Student: How does a nanobody hold a surface that mixes a positively charged lysine and several hydroxyl groups with greasy leucines, an isoleucine and a valine? The target is secreted Ly-6/uPAR domain-containing protein 2 from a fox (Vulpes), possibly just one domain of it.
Target sequence: MRLLLGLLLAAALSLEPARALSCHQCKGFGGCLHPSTCPWGSNYCVSIATRVPFSVIDMPLVTKSCYSGCPDIATLGLGPHVSIVCCQFSLCNTD
Starting nanobody: EVQLVESGGGVVQPGGSLRLSCVASRINVEMSLMAWYRQTPGNQRDWLATILHAGVTNYADSVKGRFTVSRDNAKNTVYLQMNSLRPEDTALYYCRDAFTNYWGQGTLVTVSS

Structure prediction before any mutation:
Amino acid sequence: MRLLLGLLLAAALSLEPARALSCHQCKGFGGCLHPSTCPWGSNYCVSIATRVPFSVIDMPLVTKSCYSGCPDIATLGLGPHVSIVCCQFSLCNTD
Amino acid sequence: EVQLVESGGGVVQPGGSLRLSCVASRINVEMSLMAWYRQTPGNQRDWLATILHAGVTNYADSVKGRFTVSRDNAKNTVYLQMNSLRPEDTALYYCRDAFTNYWGQGTLVTVSS
Repeated sequence: MRLLLGLLLAAALSLEPARALSCHQCKGFGGCLHPSTCPWGSNYCVSIATRVPFSVIDMPLVTKSCYSGCPDIATLGLGPHVSIVCCQFSLCNTD
Repeated sequence: EVQLVESGGGVVQPGGSLRLSCVASRINVEMSLMAWYRQTPGNQRDWLATILHAGVTNYADSVKGRFTVSRDNAKNTVYLQMNSLRPEDTALYYCRDAFTNYWGQGTLVTVSS
């Protein structure tokens, strides 16, 4: 029983490169959660939070999605009003 | 494979205007971070503008107030409206999807008399 469970866990870990990543994919002020399966080739779950200028809603707009990479924030001219968080396991891009 | 196609470049007099377009395939511009860059001979590509998911924009100081980035989600297209053009704006202009290494072929803008 324990040996069979250990073999199943090991097999699941060794098959991880073949599994599709799942991430939250959504938009919402203050945050959102919406589990979804990513396209093949997605390596990251990403959460982007920004304060929308001239908005009557005074809270950040959060956008979550799957991406093939995590961008280098320094190369994009992003100001202090934008944050990007990347992570690499399924549904890790929580609020 | 992601494909980005820039267009709208040309020759224009100082003080003139152009609108550049970047049509994207196999990515959704609404759900990506799209940015514009330009390159003069012998120099690295300079960042100009970024448009975020919410339509929030940011600009380099050199173009702030003269250039406007926008997007049309139905056409999967990003635009760069360039006003009050100067000879130093002469360059090859590129759009980029910030999450990938994909760049367009570039569109040439020449500002001269």

Tutor: It has to satisfy charge and polarity without losing contact with the greasy patches. In the starting model, the binder's Glu30 forms a salt bridge with target Lys27, while its Leu33, Trp47 and Leu52 cover hydrophobic ground around target Leu76, Leu78 and Val82. Everything here, the structures as well as the effects on binding, is computed, not measured. Residues are numbered sequentially along each chain, not by an antibody scheme.

Student: Start with L33V plus T50F. In the binder's CDR1, Leu33 rests against target Leu76; in CDR2, Thr50 hydrogen-bonds to that leucine's backbone. Tell me plainly whether this pair helps or harms the binder's predicted binding.

Tutor: Harms, by prediction, so the starting design remains the best design so far. The model settles on no reliable placement for the new side chains. Phe50 is bulky and cannot make the old side-chain hydrogen bond, which may contribute, but the pair doesn't separate the two substitutions.

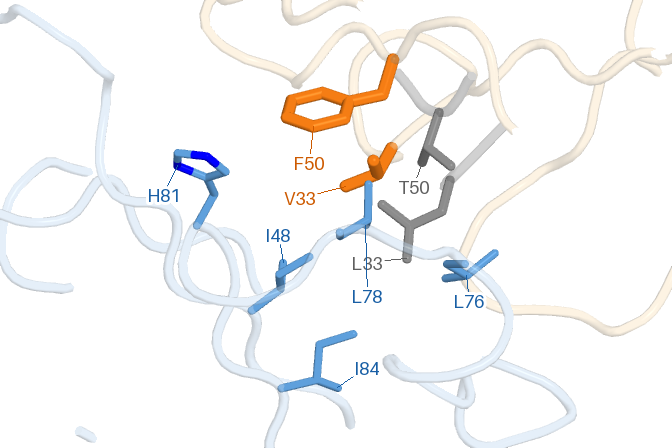
L33V and T50F near target Leu76, Leu78 and Ile48, with old side chains gray, new ones orange and target residues blue. Here and below, any dashes link polar atoms that lie close in one sampled model; the text counts only contacts that most of the models share.

Student: Now L33G alone, which takes away the side chain resting on target Leu76. Is this variant predicted to strengthen or weaken binding to the target?

Tutor: Neither; predicted binding stays about the same, and the substitution is not carried forward. The binder shifts, leaving Gly33 just grazing Leu76. Binder Asn28 gains contact with target Trp40, including a hydrogen bond to its backbone, but Met31 loses its backbone bond to target Tyr67 and Trp47 loses its bond to Leu76's backbone. The gains probably offset the losses.

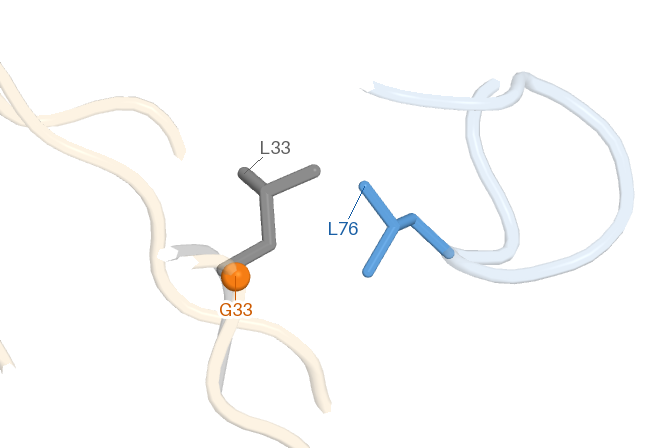
L33G beside target Leu76, with the old binder laid onto the new pose.

Student: What about L33F with T50G? The starting contacts are the same: Leu33 against target Leu76, and Thr50 bonded to its backbone. In a hypothetical where the best design so far acquires both, which direction would predicted binding move?

Tutor: Downward, most likely, so the starting design stays in place. Again the model gives no dependable view of the new contacts. Glycine has no side chain to replace the threonine's hydrogen bond, a plausible cost, though the larger Phe33 could equally be to blame.

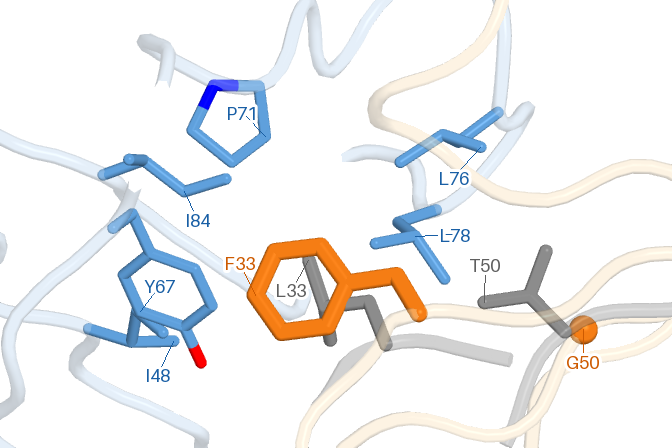
L33F and T50G near target Leu76, Leu78, Ile48 and Tyr67.

Student: Next is S32T, also in CDR1, where Ser32 only brushes target Tyr67. Does it help or harm predicted binding?

Tutor: Neither, really; the prediction is flat and the best design so far is unchanged. Thr32 brushes the same tyrosine. Both residues are small and carry a hydroxyl, so little of the chemistry changes.

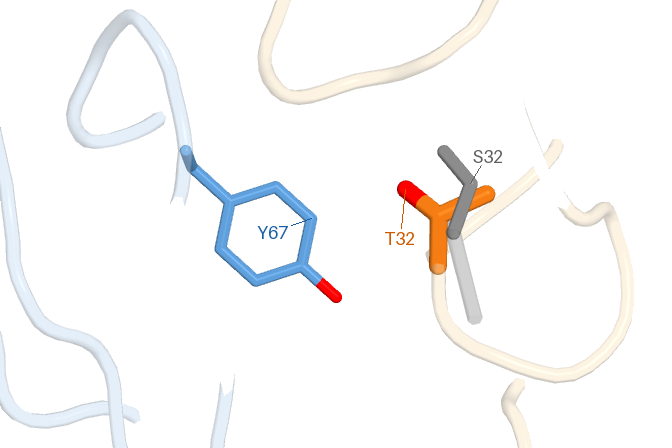
S32T beside target Tyr67.

Student: In CDR3, Arg96 lies loosely near target Thr75 and Leu76. Is the R96L variant predicted to strengthen or weaken binding?

Tutor: Neither; it is predicted to bind about as well as before, and the starting design is kept. Leu96 has only a marginal contact with Leu76. The arginine's charge had no partner on the target, which may be why losing it costs little.

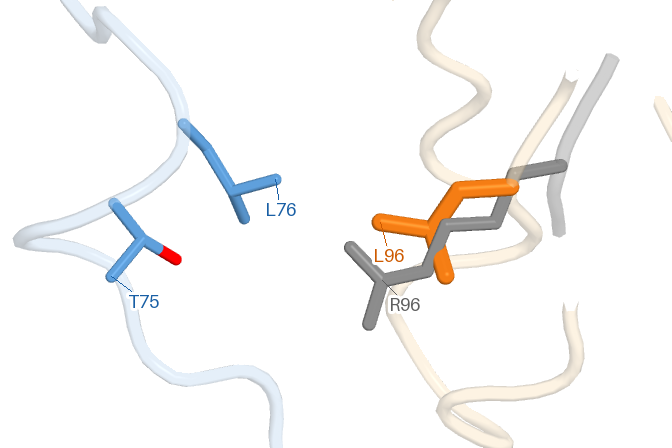
R96L near target Thr75 and Leu76.

Student: F99S puts a small polar residue where CDR3's Phe99 lies against target Val46, Ile48, Tyr67 and Pro71. If the best design so far acquires it, which way would predicted binding move?

Tutor: Upward, most likely, by a plain margin. This variant becomes the best design so far. Ser99 keeps contact with Tyr67 and gains a backbone-to-backbone hydrogen bond with target Ser68. Met31 now touches target Cys26 but loses its backbone bond to Tyr67. A small residue may let the two backbones come together, at the price of greasy contact.

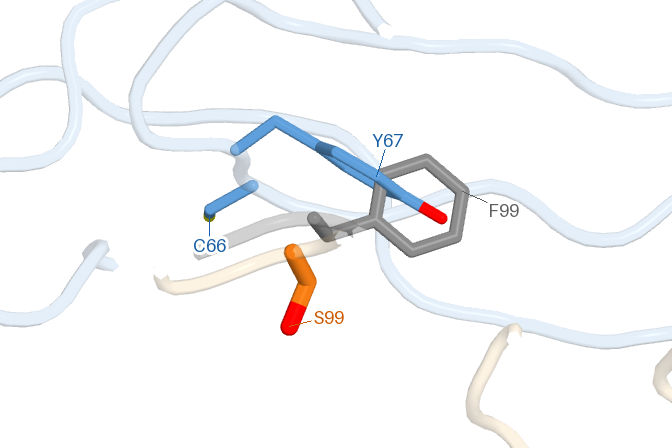
F99S near target Cys66 and Tyr67, with the old binder laid onto the new pose.

Student: Then S99L tests a greasy side chain of intermediate size, in place of the serine that touches Tyr67 and pairs with Ser68's backbone. Helps or harms?

Tutor: Harms, and the predicted loss is large; Ser99 stays. No trustworthy new contacts emerge from the model. Leucine's bulk and lack of polarity may suit this spot poorly.

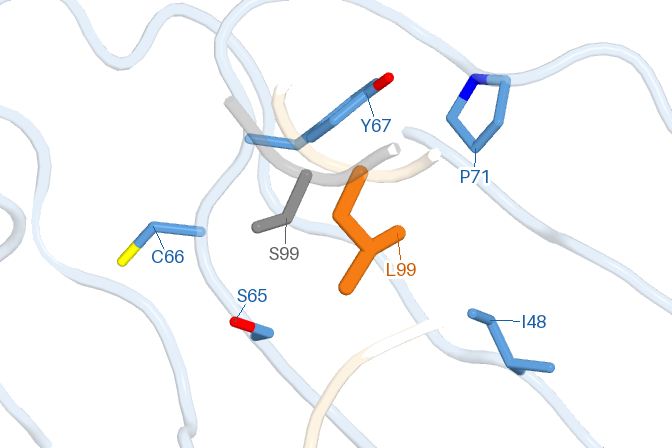
S99L near target Tyr67, Cys66, Ser65 and Pro71.

Student: Nearby, the side chain of Asn101 hydrogen-bonds to the backbone of target Ser68. Is N101S predicted to strengthen or weaken binding?

Tutor: Predicted to weaken it, so Asn101 is retained. Ser101 makes no lasting contact with the target. It is polar but shorter, and probably falls short of the bond that asparagine makes.

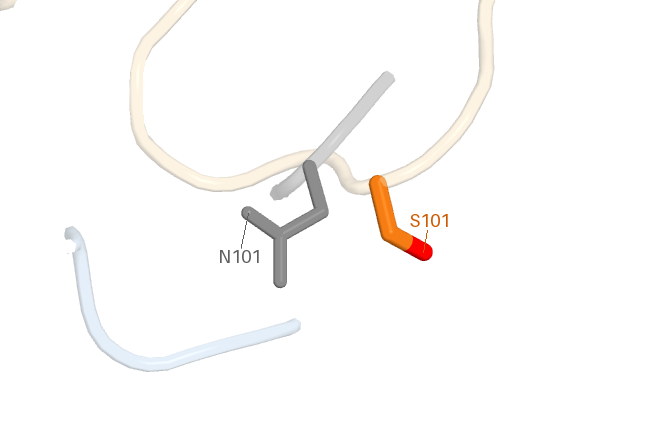
N101S in CDR3, with the old binder laid onto the new pose and no target residue close enough to draw.

Student: Take L33V and S99V together. Leu33 touches target Leu76, while Ser99 touches Tyr67 and shares the backbone bond with Ser68. Which direction would predicted binding move?

Tutor: Downward, most likely; neither substitution is kept. Val33 still meets Leu76 and Val99 still meets Tyr67, but the bond to Ser68 is gone, as is Met31's contact with Cys26. The missing backbone bond is a reasonable suspect, though the pair cannot assign blame.

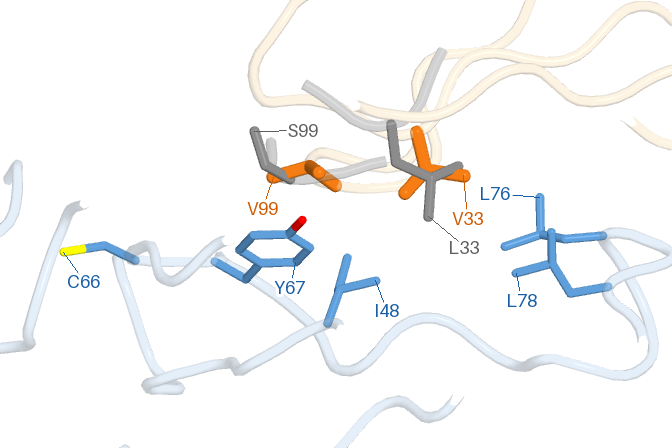
L33V and S99V near target Leu76, Leu78, Tyr67 and Cys66.

Student: V56I makes a CDR2 side chain slightly larger. Val56 sits against target Pro53. Does the substitution help or harm?

Tutor: Neither, really, according to the prediction, and Val56 remains. Ile56 touches Pro53 and also target Thr50, but binder Leu52 gives up its own contact with that threonine. One contact seems to replace another.

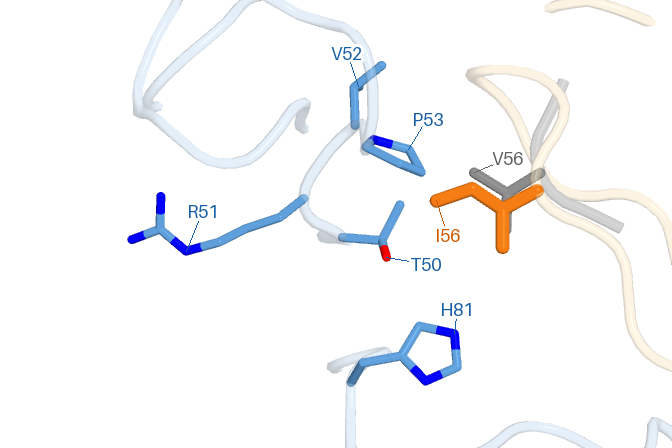
V56I near target Thr50, Val52 and Pro53.

Student: That leucine, Leu52 in CDR2, covers target Thr50, Leu78 and Val82. Is L52K predicted to strengthen or weaken binding?

Tutor: Predicted to weaken it, by a large margin, so Leu52 stays. The model yields no clear set of new contacts. A likely problem is charge: lysine adds a positive group to a region that already holds target Lys27.

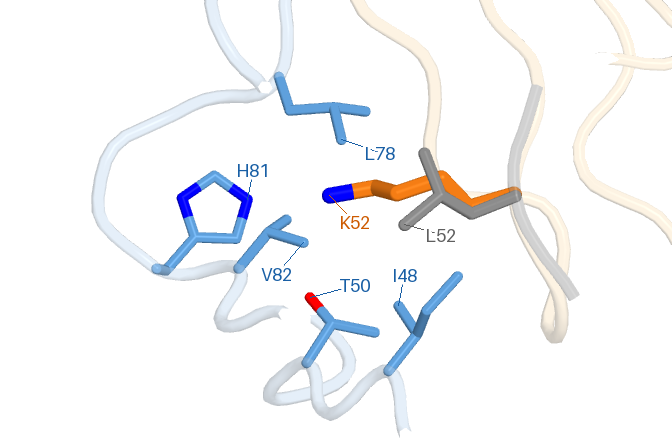
L52K near target Thr50, Leu78 and Val82, with the variant laid onto the earlier design's pose.

Student: And L52R, replacing the same three contacts with a different positive side chain? Where would predicted binding go?

Tutor: Downward, most likely, though less steeply than with lysine. The best design so far is unchanged. Arg52 reaches target Ile48, the binder shifts, and Glu30 loses its salt bridge with Lys27. Added positive charge again looks unsuited to this area.

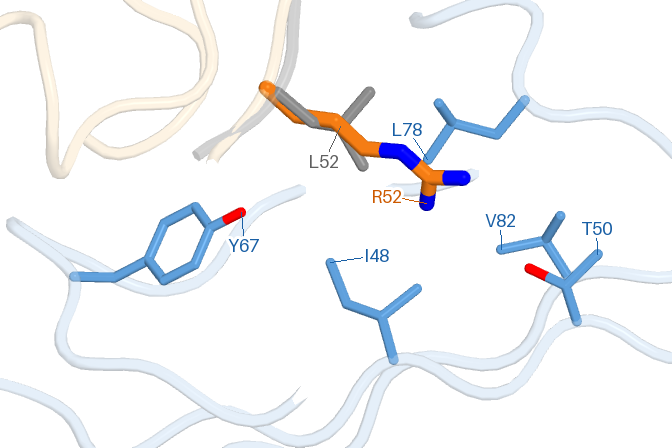
L52R near target Ile48, Thr50, Leu78 and Val82, with the old binder laid onto the new pose.

Student: Back to Arg96, now just skimming target Leu76. Does R96N help or harm?

Tutor: Neither, really; predicted binding is level, and Arg96 is kept. Asn96 has no stable target contact. Elsewhere, Tyr37 and Trp47 lose hydrogen bonds to the backbones of target Thr75 and Leu76, while Thr100's backbone gains one to Ser68. These changes may balance out, but the contacts alone don't settle it.

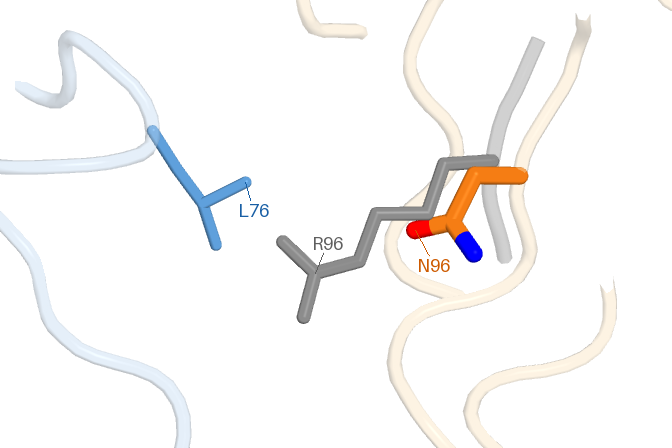
R96N beside target Leu76.

Student: L52D puts a negative charge where Leu52 touches target Thr50, Leu78 and Val82. Is it predicted to strengthen or weaken binding?

Tutor: Predicted to strengthen it, by a large margin; this variant is the new best design so far. Asp52 hydrogen-bonds to target Thr50. The backbones of Glu30 and His53 each gain a bond to Lys27, and Met31's backbone gains one to Thr63. Lost are His53's side-chain bond to Thr63 and Asn58's bond to Gly77's backbone. An acid probably suits a hydroxyl partner in a region that also contains a lysine.

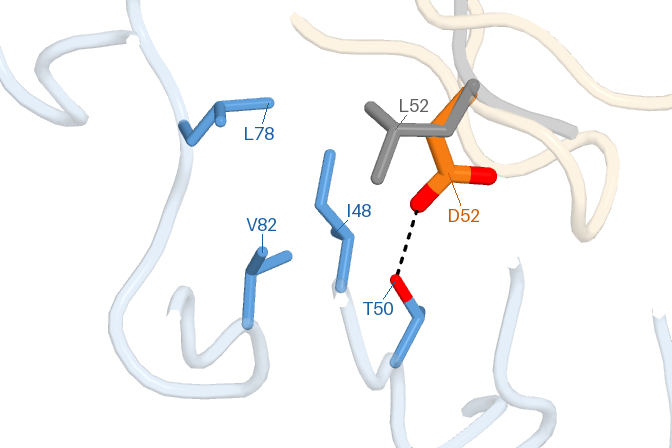
L52D near target Thr50, Ile48, Leu78 and Val82.

Student: Now H53L with A54G. The side chain of His53 hydrogen-bonds to the backbones of target Ile48 and Leu61, and its own backbone bonds to Lys27; Ala54 touches Thr50 and Leu61. Which way would predicted binding go?

Tutor: Downward, most likely, and far. Both original residues stay. Leu53 keeps the backbone bond to Lys27 and touches Ile48 and Thr63, but cannot make histidine's side-chain bonds. Gly54 has only faint contacts. Losing those polar bonds is a likely cost, though the two effects remain entangled.

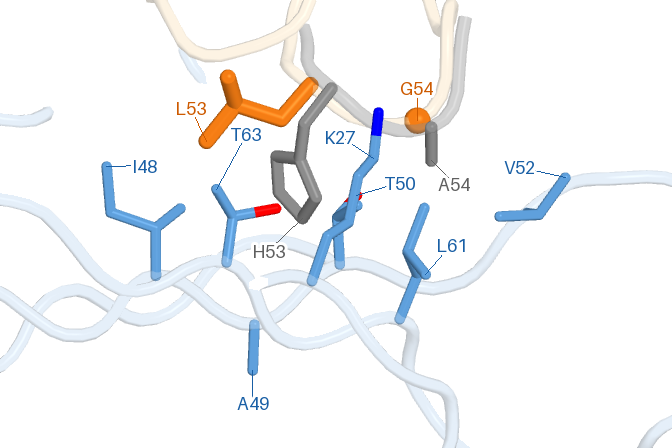
H53L and A54G near target Lys27, Ile48, Thr50, Leu61 and Thr63.

Student: Consider E30D with L33V. Glu30 has a salt bridge and a backbone hydrogen bond to target Lys27; Leu33 now rests against Ile48 and Leu78. Does the pair help or harm?

Tutor: Helps, by a plain predicted margin, and both substitutions are carried forward. Asp30 keeps both links to Lys27, while Val33 makes only light contact with Ile48, Leu76 and Leu78. The acid's charge is preserved, but the contacts don't explain the gain or show which substitution supplies it.

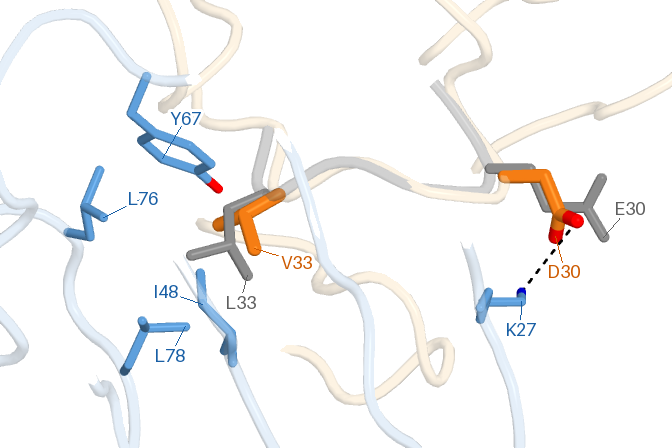
E30D and L33V near target Lys27, Ile48, Leu76 and Leu78.

Student: Which design is the overall best, then?

Tutor: The one combining F99S, L52D, E30D and L33V, predicted to bind far better than the start.
Final nanobody: EVQLVESGGGVVQPGGSLRLSCVASRINVDMSVMAWYRQTPGNQRDWLATIDHAGVTNYADSVKGRFTVSRDNAKNTVYLQMNSLRPEDTALYYCRDASTNYWGQGTLVTVSS

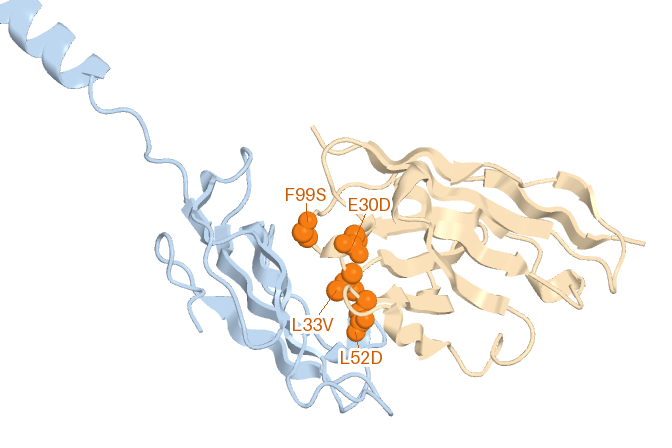
The whole final complex, with the target pale blue, the binder pale orange and the side chains that differ from the start shown as orange spheres.

Student: So what does this target want from a binder?

Tutor: The predictions favor an acid at binder position 52, where aspartate meets target Thr50; leucine is workable but weaker, and lysine and arginine are best avoided. They also favor an acid at 30 to pair with Lys27. Glutamate and aspartate both do this, and aspartate's advantage is unproven because it arrives with L33V.

At 99, a small polar serine is favored over phenylalanine and, more strongly, over leucine; valine also fares badly, but only in a pair. Keep Asn101 for its bond to Ser68's backbone. Keep His53 and Ala54 together, since only their joint replacement is tested. Thr50 of the binder looks worth keeping for its bond to Leu76's backbone, though both its replacements come paired with changes at 33.

Position 33 depends on context: glycine is neutral, and valine appears in both losing and winning pairs. Positions 32, 56 and 96 tolerate the substitutions tried, so they are less promising places to seek gains. Overall, the predictions favor matching the lysine and the polar groups first, and adding greasy bulk only where it leaves those bonds intact.